Mutating a nanobody against small archaeal modifier protein 2

The starting design was a nanobody (VHH) that sat against its target using CDR2, CDR3 and part of its framework face. The target was small archaeal modifier protein 2 from Methanosarcinaceae.

Target sequence: MSKKVHVRIQAGALCGAMEEISEQTVEIGENLTYENLLDILGINDGTVIVLNEGNAVPLDGIISSDKLTVMRVVSGG

Starting nanobody: QVQLQESGGGLVQAGGSLRLSCAASGSISSDAVVGWYRQAPGKQREFVAISVLDFYMYAGSVKGRFTISRDNAKNTVYLQMNSLEPEDTAVYYCNVRQGKASYWGQGTQVTVSA

Predicted structure:
Amino acid sequence: MSKKVHVRIQAGALCGAMEEISEQTVEIGENLTYENLLDILGINDGTVIVLNEGNAVPLDGIISSDKLTVMRVVSGG
Amino acid sequence: QVQLQESGGGLVQAGGSLRLSCAASGSISSDAVVGWYRQAPGKQREFVAISVLDFYMYAGSVKGRFTISRDNAKNTVYLQMNSLEPEDTAVYYCNVRQGKASYWGQGTQVTVSA
């Protein structure tokens, strides 16, 4: 069985007042990890944090919610 | 290939402080995602704190009382826990993620008595 997960992708802090945000819904199988989801979305596994309701999750955990935020933390420059 | 060893847990009275350490057997890269999680008996493991580069985030229940830090020269991650409450009683685990590799410690028990 598959489930739908709404994913908000947030680029890290940008210079100026605006953040780049994109959103999409993906269908995933059961027992998919957060790291697996990032691979499906083509998101590099660098300094990325996944949030479930504002709480960080370990990427090797099984996805247990239907709404996620993926936040890339970038160094200055 | 990296092993993590937590220490610094123990029994403390409410209002007290503890500093947890998580020593790594190898280098922790500067862009590693480091974090602390905890699990109380009969509950699921929950987020406590995470740090990567100059970014920090804390669970709402510990914000203002706990501070994550690290000393890359010593390959060690810390959690300073102040104003402890009985509800902070749990096993605390550190997690280090470098690229696709994720490492966990075995946990250290923190018990806060009223």

All structures here were generated by a model, and the effects on binding were computed from them, not measured. Residues are numbered sequentially along each chain, not by an antibody scheme.

The nanobody's CDR2 covered a mostly hydrophobic patch on and beside the target's strands. Its Ile50, Val52 and Phe55 surrounded target Ile49, its Leu53 lay against target Val74 and Ser75, and its Met57 met target Leu51. Asp31 of CDR1 touched target Thr47. From the framework, Phe47 rested on target Asn55 and Ala56, while Tyr37 and Trp104 met target Pro58, with Trp104 also hydrogen-bonding to target Asp60. In CDR3, Arg97 hydrogen-bonded to the target's backbone and Lys100 paired with target Asp39. Each step mutated the best design so far, called the reference, and was compared with it.

Step 1. I50L with R97M made predicted binding far weaker. Binder Ile50 had touched target Ile49 and Ala56, while binder Arg97 had hydrogen-bonded to the backbone of target Asp45 and Val48 and leaned on Leu59. The variant could not be placed reliably, so its contacts were unknown. Methionine cannot donate those hydrogen bonds, which made R97M the likelier culprit, although the pair did not isolate it.

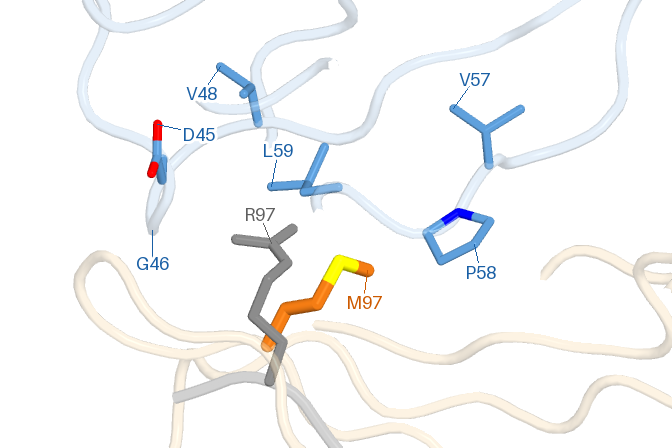
R97M is shown near target Asp45, Val48 and Leu59, with the old side chain gray, the new one orange and the target's residues blue. Here and below, any dashes link polar atoms that lie close in one sampled model; the text follows the consensus of the predictions, so the two can differ.

Step 2. With M57Y and K100Y, the nanobody was less likely to bind, by the model. Its Met57 had rested on target Leu51, and its Lys100 had formed a salt bridge with Asp39 in a target helix. No dependable structure emerged. Tyrosine cannot supply the charge for that bridge, and a rigid ring may also have fitted less well than flexible methionine.

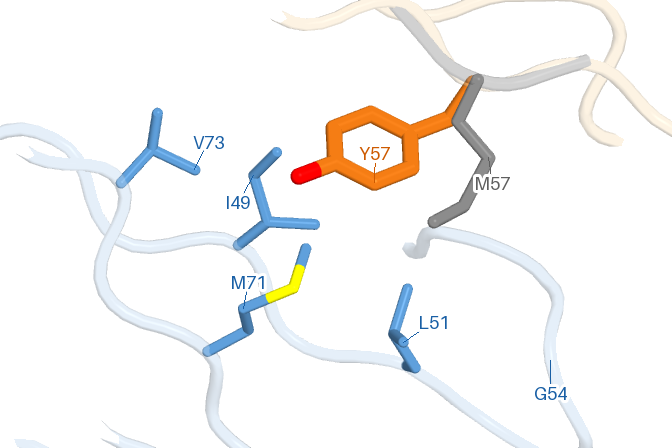
M57Y is overlaid on the reference pose near target Ile49, Leu51 and Met71.

Step 3. F55Y, N95D and S102R together were predicted to impair binding severely. Binder Phe55 had sat on target Ile49, Met71 and Val73. In CDR3, Asn95 had no stable contact and Ser102 only grazed target Asp60. The mutations added a hydroxyl by a hydrophobic patch and two charges to CDR3, but without a trustworthy pose the cause stayed open.

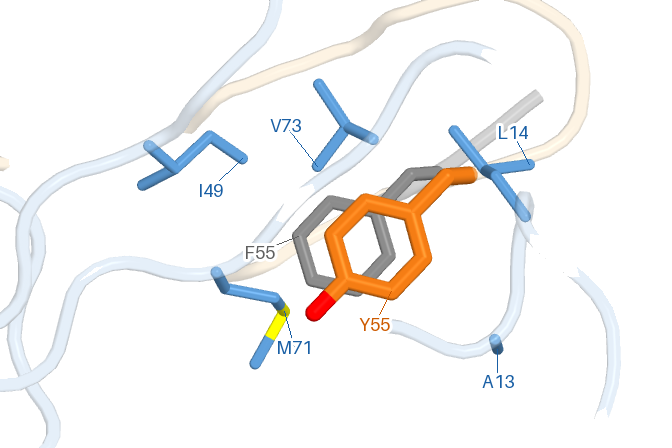
F55Y is shown with target Leu14, Ile49, Met71 and Val73.

Step 4. The L53V and K100H variant was expected to be a much weaker binder, and its placement was uncertain. Valine has less reach than the leucine that had touched target Val74 and Ser75. Histidine is shorter than lysine and mostly neutral, so it was probably a poor partner for target Asp39. Either mutation could have contributed.

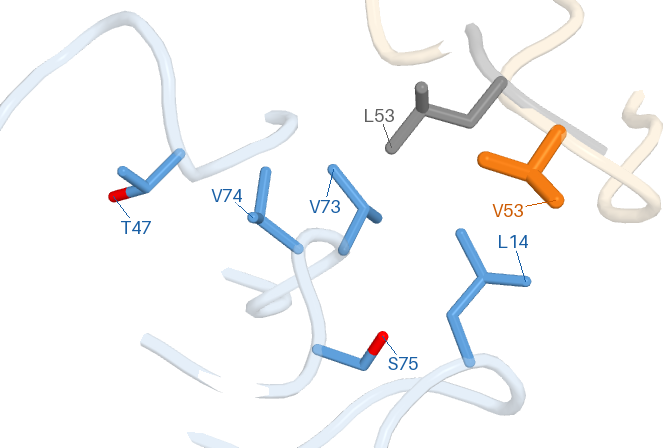
L53V is shown beside target Val73, Val74 and Ser75.

Step 5. R97K alone left the nanobody far less likely to bind, by the model. No convincing complex formed even though the positive charge was kept. Arginine's flat guanidinium group can donate hydrogen bonds in several directions, and it had engaged the backbone at both target Asp45 and Val48. Lysine's single amine presumably could not reproduce that geometry. The starting design remained the reference.

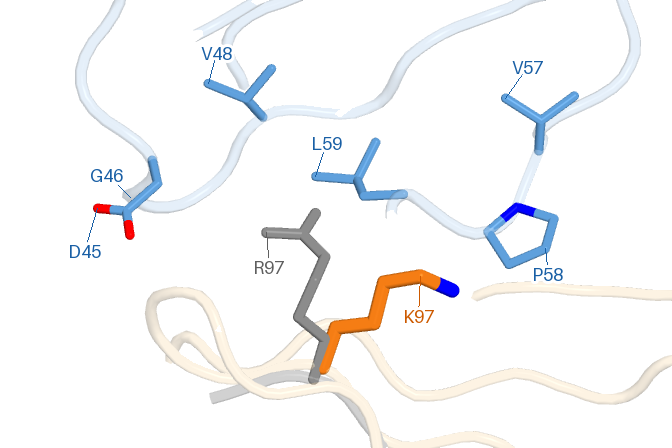
R97K is overlaid on the reference pose by target Asp45, Gly46, Val48 and Leu59.

Step 6. K100R with S102H made predicted binding far stronger. Where lysine had paired only with target Asp39, binder Arg100 bridged to both Glu35 and Asp39 and lay against Glu35. Where serine had merely brushed target Asp60, binder His102 hydrogen-bonded to target Glu35 and rested on Leu59 and Asp60. Fuller coverage of this acidic surface likely explained the gain. Both mutations were carried into the new reference.

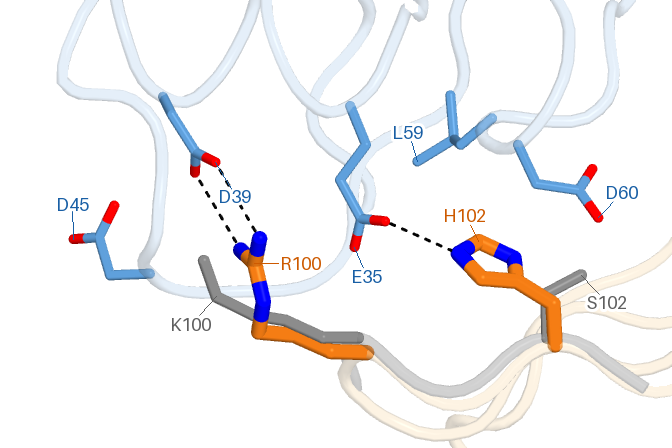
K100R and S102H are shown with target Glu35, Asp39, Leu59 and Asp60.

Step 7. Combining F55L, N95R and R100Y was predicted to impair binding greatly. The binder lost the aromatic ring that covered target Ile49, Met71 and Val73, along with the charge that paired with target Glu35 and Asp39. It also gained a long side chain where its Asn95 had just reached target Pro58. The model gave no reliable arrangement to separate these effects.

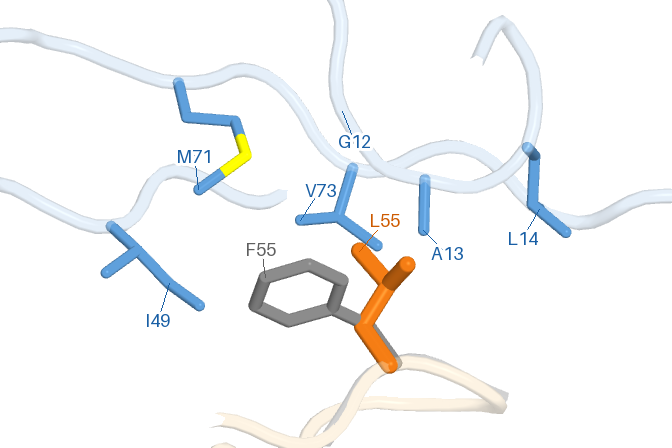
F55L is overlaid on the reference pose near target Ile49, Met71 and Val73.

Step 8. After D54N and F55W, predicted binding was about the same. Binder position 54 had no lasting contact as either residue. Trp55 kept the phenylalanine's contacts with target Ile49, Met71 and Val73 and added Leu14. Nearby, binder Val33 picked up target Ile49, while binder Leu53 let go of target Ser75. There seemed to be room for a larger ring but no net benefit, and the reference was unchanged.

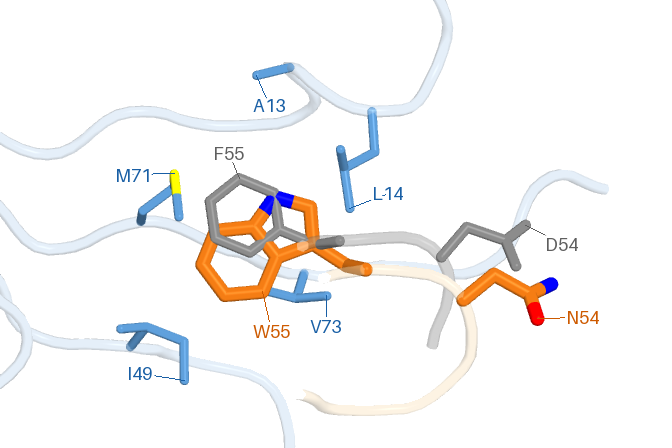
F55W and D54N are shown with target Leu14, Ile49, Met71 and Val73.

Step 9. I50L, R100K and A101S gave what was expected to be a stronger binder. Its Leu50 kept target Ile49 but lost Ala56. Its Lys100 still lay against target Glu35, now forming salt bridges with Asp39 and Asp45, and position 101 made no steady contact before or after. Binder Leu53 also gained target Thr47, and binder Arg97 gained a hydrogen bond to the backbone of target Gly46. This suggested a small resettling of the interface, attributable to no single mutation. All three entered the reference.

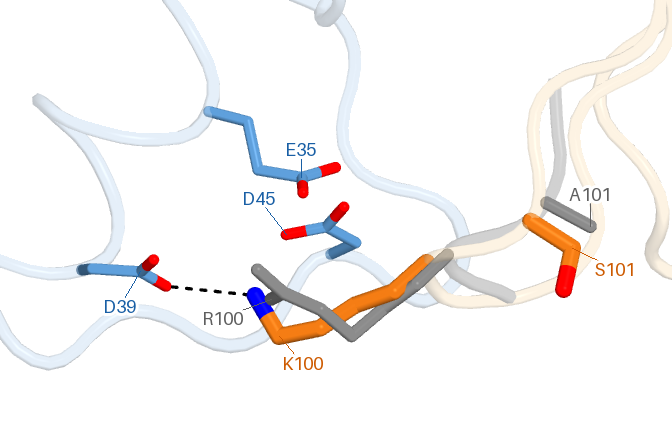
R100K and A101S are shown near target Glu35, Asp39 and Asp45.

Step 10. Predicted binding was much weaker with L53E and H102S. Binder Leu53 had covered target Thr47, Val73 and Val74, whereas glutamate only skimmed Val74 and Ser75. Binder Ser102 gave up histidine's contacts with target Glu35 and Leu59 and hardly reached Asp60. Binder Val52 also lost target Thr47, and binder Lys100 no longer lay against target Glu35. A charge on a nonpolar patch and a gap under CDR3 were both plausible costs.

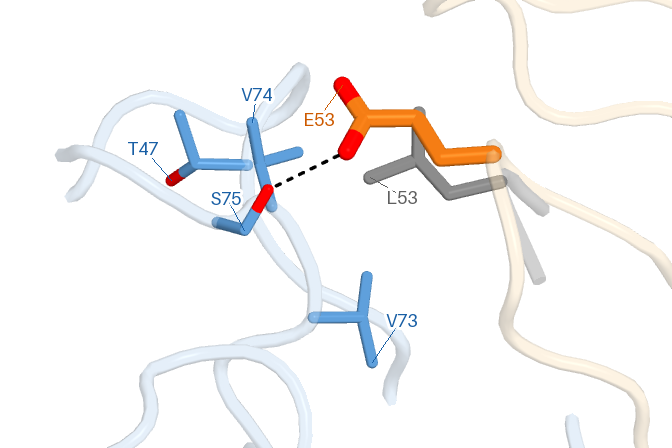
L53E is shown beside target Thr47, Val73, Val74 and Ser75.

Step 11. On its own, R97I was predicted to impair binding sharply. In the reference, binder Arg97 hydrogen-bonded to the backbone of target Gly46 and Val48 and touched Leu59. The isoleucine variant found no well-defined pose. A branched hydrocarbon offers nothing to backbone carbonyls, so this and step 5 suggested that neither hydrophobic bulk nor charge alone could replace arginine.

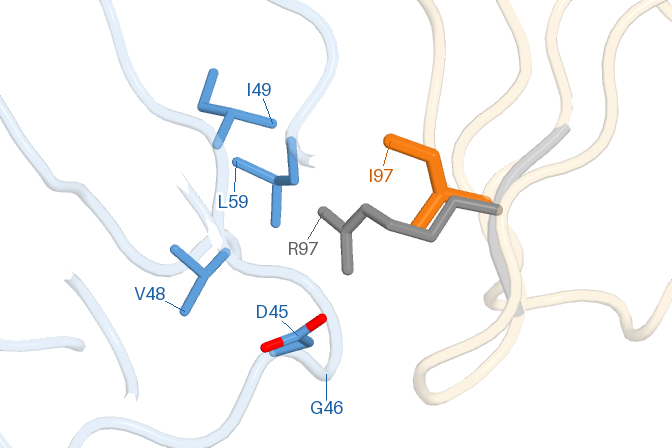
R97I is overlaid on the reference pose by target Gly46, Val48 and Leu59.

Step 12. D54E, F55E and N95D made the design far less likely to bind, by the model. Binder Asp54 had hydrogen-bonded to the backbone of target Gly76, Phe55 had covered the target's hydrophobic patch, and Asn95 had grazed target Pro58. The new contacts could not be established. Adding negative charge against an already acidic target was a plausible problem, especially if a carboxylate faced that patch.

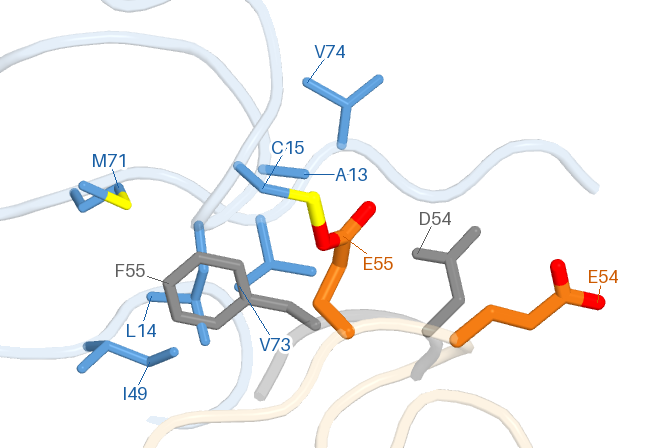
F55E and D54E are shown with target Leu14, Ile49, Met71 and Val73.

Step 13. The L53N and D54F variant was expected to be a weaker binder. Its Asn53 touched only target Ser75, leaving the Thr47, Val73 and Val74 surface that leucine had covered. Its Phe54 lost the hydrogen bond to target Gly76 and found no stable partner. Binder Lys100 gained a salt bridge to target Glu35, but that apparently did not offset the losses in CDR2.

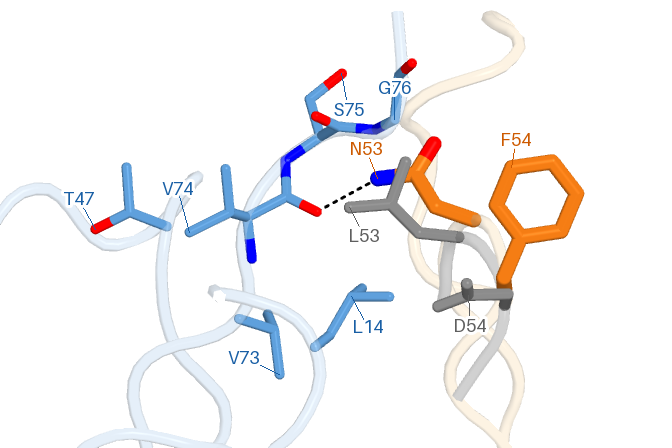
L53N and D54F are shown near target Thr47, Val74, Ser75 and Gly76.

Step 14. F55Q by itself was predicted to improve binding. The binder's glutamine left phenylalanine's partners, target Ile49, Met71 and Val73, to lie against target Ala13 and Leu14 and hydrogen-bond to the backbone of Leu14 and Val74. Binder Met57 gained target Leu14, although binder Leu53 lost target Val73. A neutral amide can both donate and accept hydrogen bonds, and linking two target loops this way probably outweighed the lost hydrophobic contact. This became the reference.

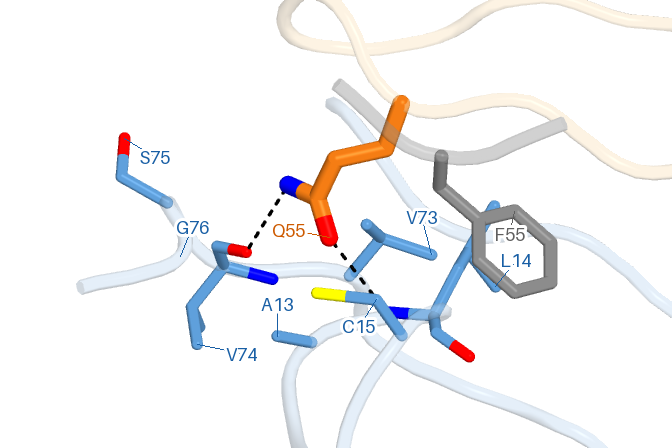
F55Q is shown with target Ala13, Leu14, Val73 and Val74.

Step 15. With V33Y and L50F, predicted binding was far weaker. Val33 in CDR1 had lightly touched the target stretch from Gly46 to Ile49, and binder Leu50 had rested on target Ile49. Two aromatic rings may have overcrowded this spot, though the pose was too uncertain to confirm a clash.

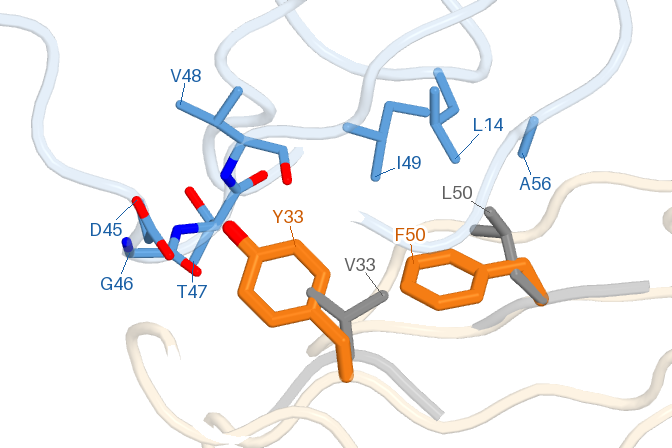
V33Y and L50F are overlaid on the reference pose near target Gly46, Thr47, Val48 and Ile49.

Step 16. V52W, M57Y and K100R produced a design much less likely to bind, by the model. Binder Trp52 added target Val48 and Ile49 to valine's Thr47 and Val73, and binder Arg100 added a salt bridge to target Glu35. However, binder Tyr57 lost methionine's contact with target Leu14, binder Gln55 lost target Ala13, and binder Leu53 traded target Thr47 and Val74 for Val73. The larger rings may have displaced CDR2, but the contacts did not clearly explain so large a drop.

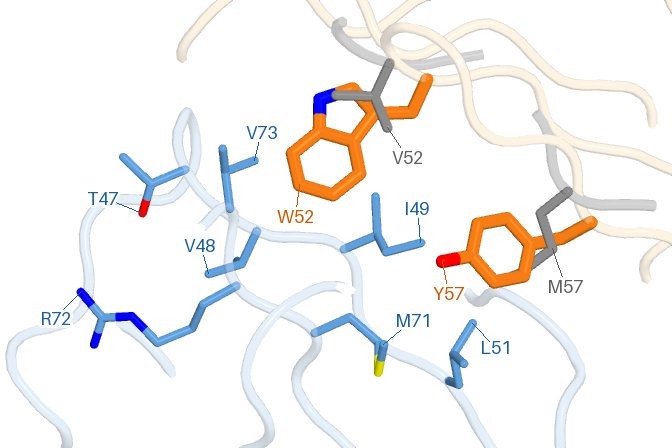
V52W and M57Y are shown with target Thr47, Val48, Ile49, Leu51 and Val73.

The best design overall came from step 14, and its predicted binding was far stronger than that of the start. It carried I50L, F55Q, A101S and S102H, with position 100 back at lysine, and its interface was modelled with confidence.

Final nanobody: QVQLQESGGGLVQAGGSLRLSCAASGSISSDAVVGWYRQAPGKQREFVALSVLDQYMYAGSVKGRFTISRDNAKNTVYLQMNSLEPEDTAVYYCNVRQGKSHYWGQGTQVTVSA

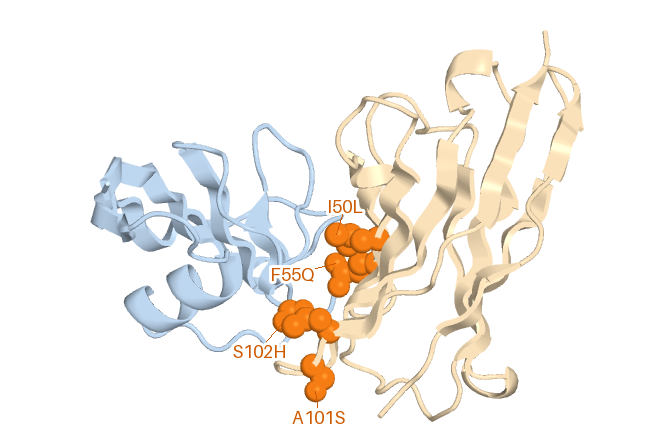
The final complex is shown with the target pale blue, the binder pale orange and the side chains that differ from the start as orange spheres.

The predictions favored a binder that combined hydrophobic contact on the target's strands with hydrogen bonds to its backbone. The clearest evidence came from single mutations: arginine at binder position 97 for the backbone of target Gly46 and Val48, and glutamine at 55 for the backbone of target Leu14 and Val74. Around these, the favored binder used moderately sized nonpolar residues (Leu50, Val52, Leu53 and Met57), while its framework aromatics Tyr37, Phe47 and Trp104, which were never varied, covered the target loop from Asn55 to Asp60. The target's acidic surface was best served by lysine or arginine at binder position 100 together with histidine at 102.

The main thing to avoid was replacing the binder's Arg97, even with lysine. The predictions also went against losing the positive charge at 100, shorter or polar residues at 53, added charges at 55 or 95, and aromatic rings at 33, 50, 52 or 57, though these warnings were less certain because they came from combined mutations.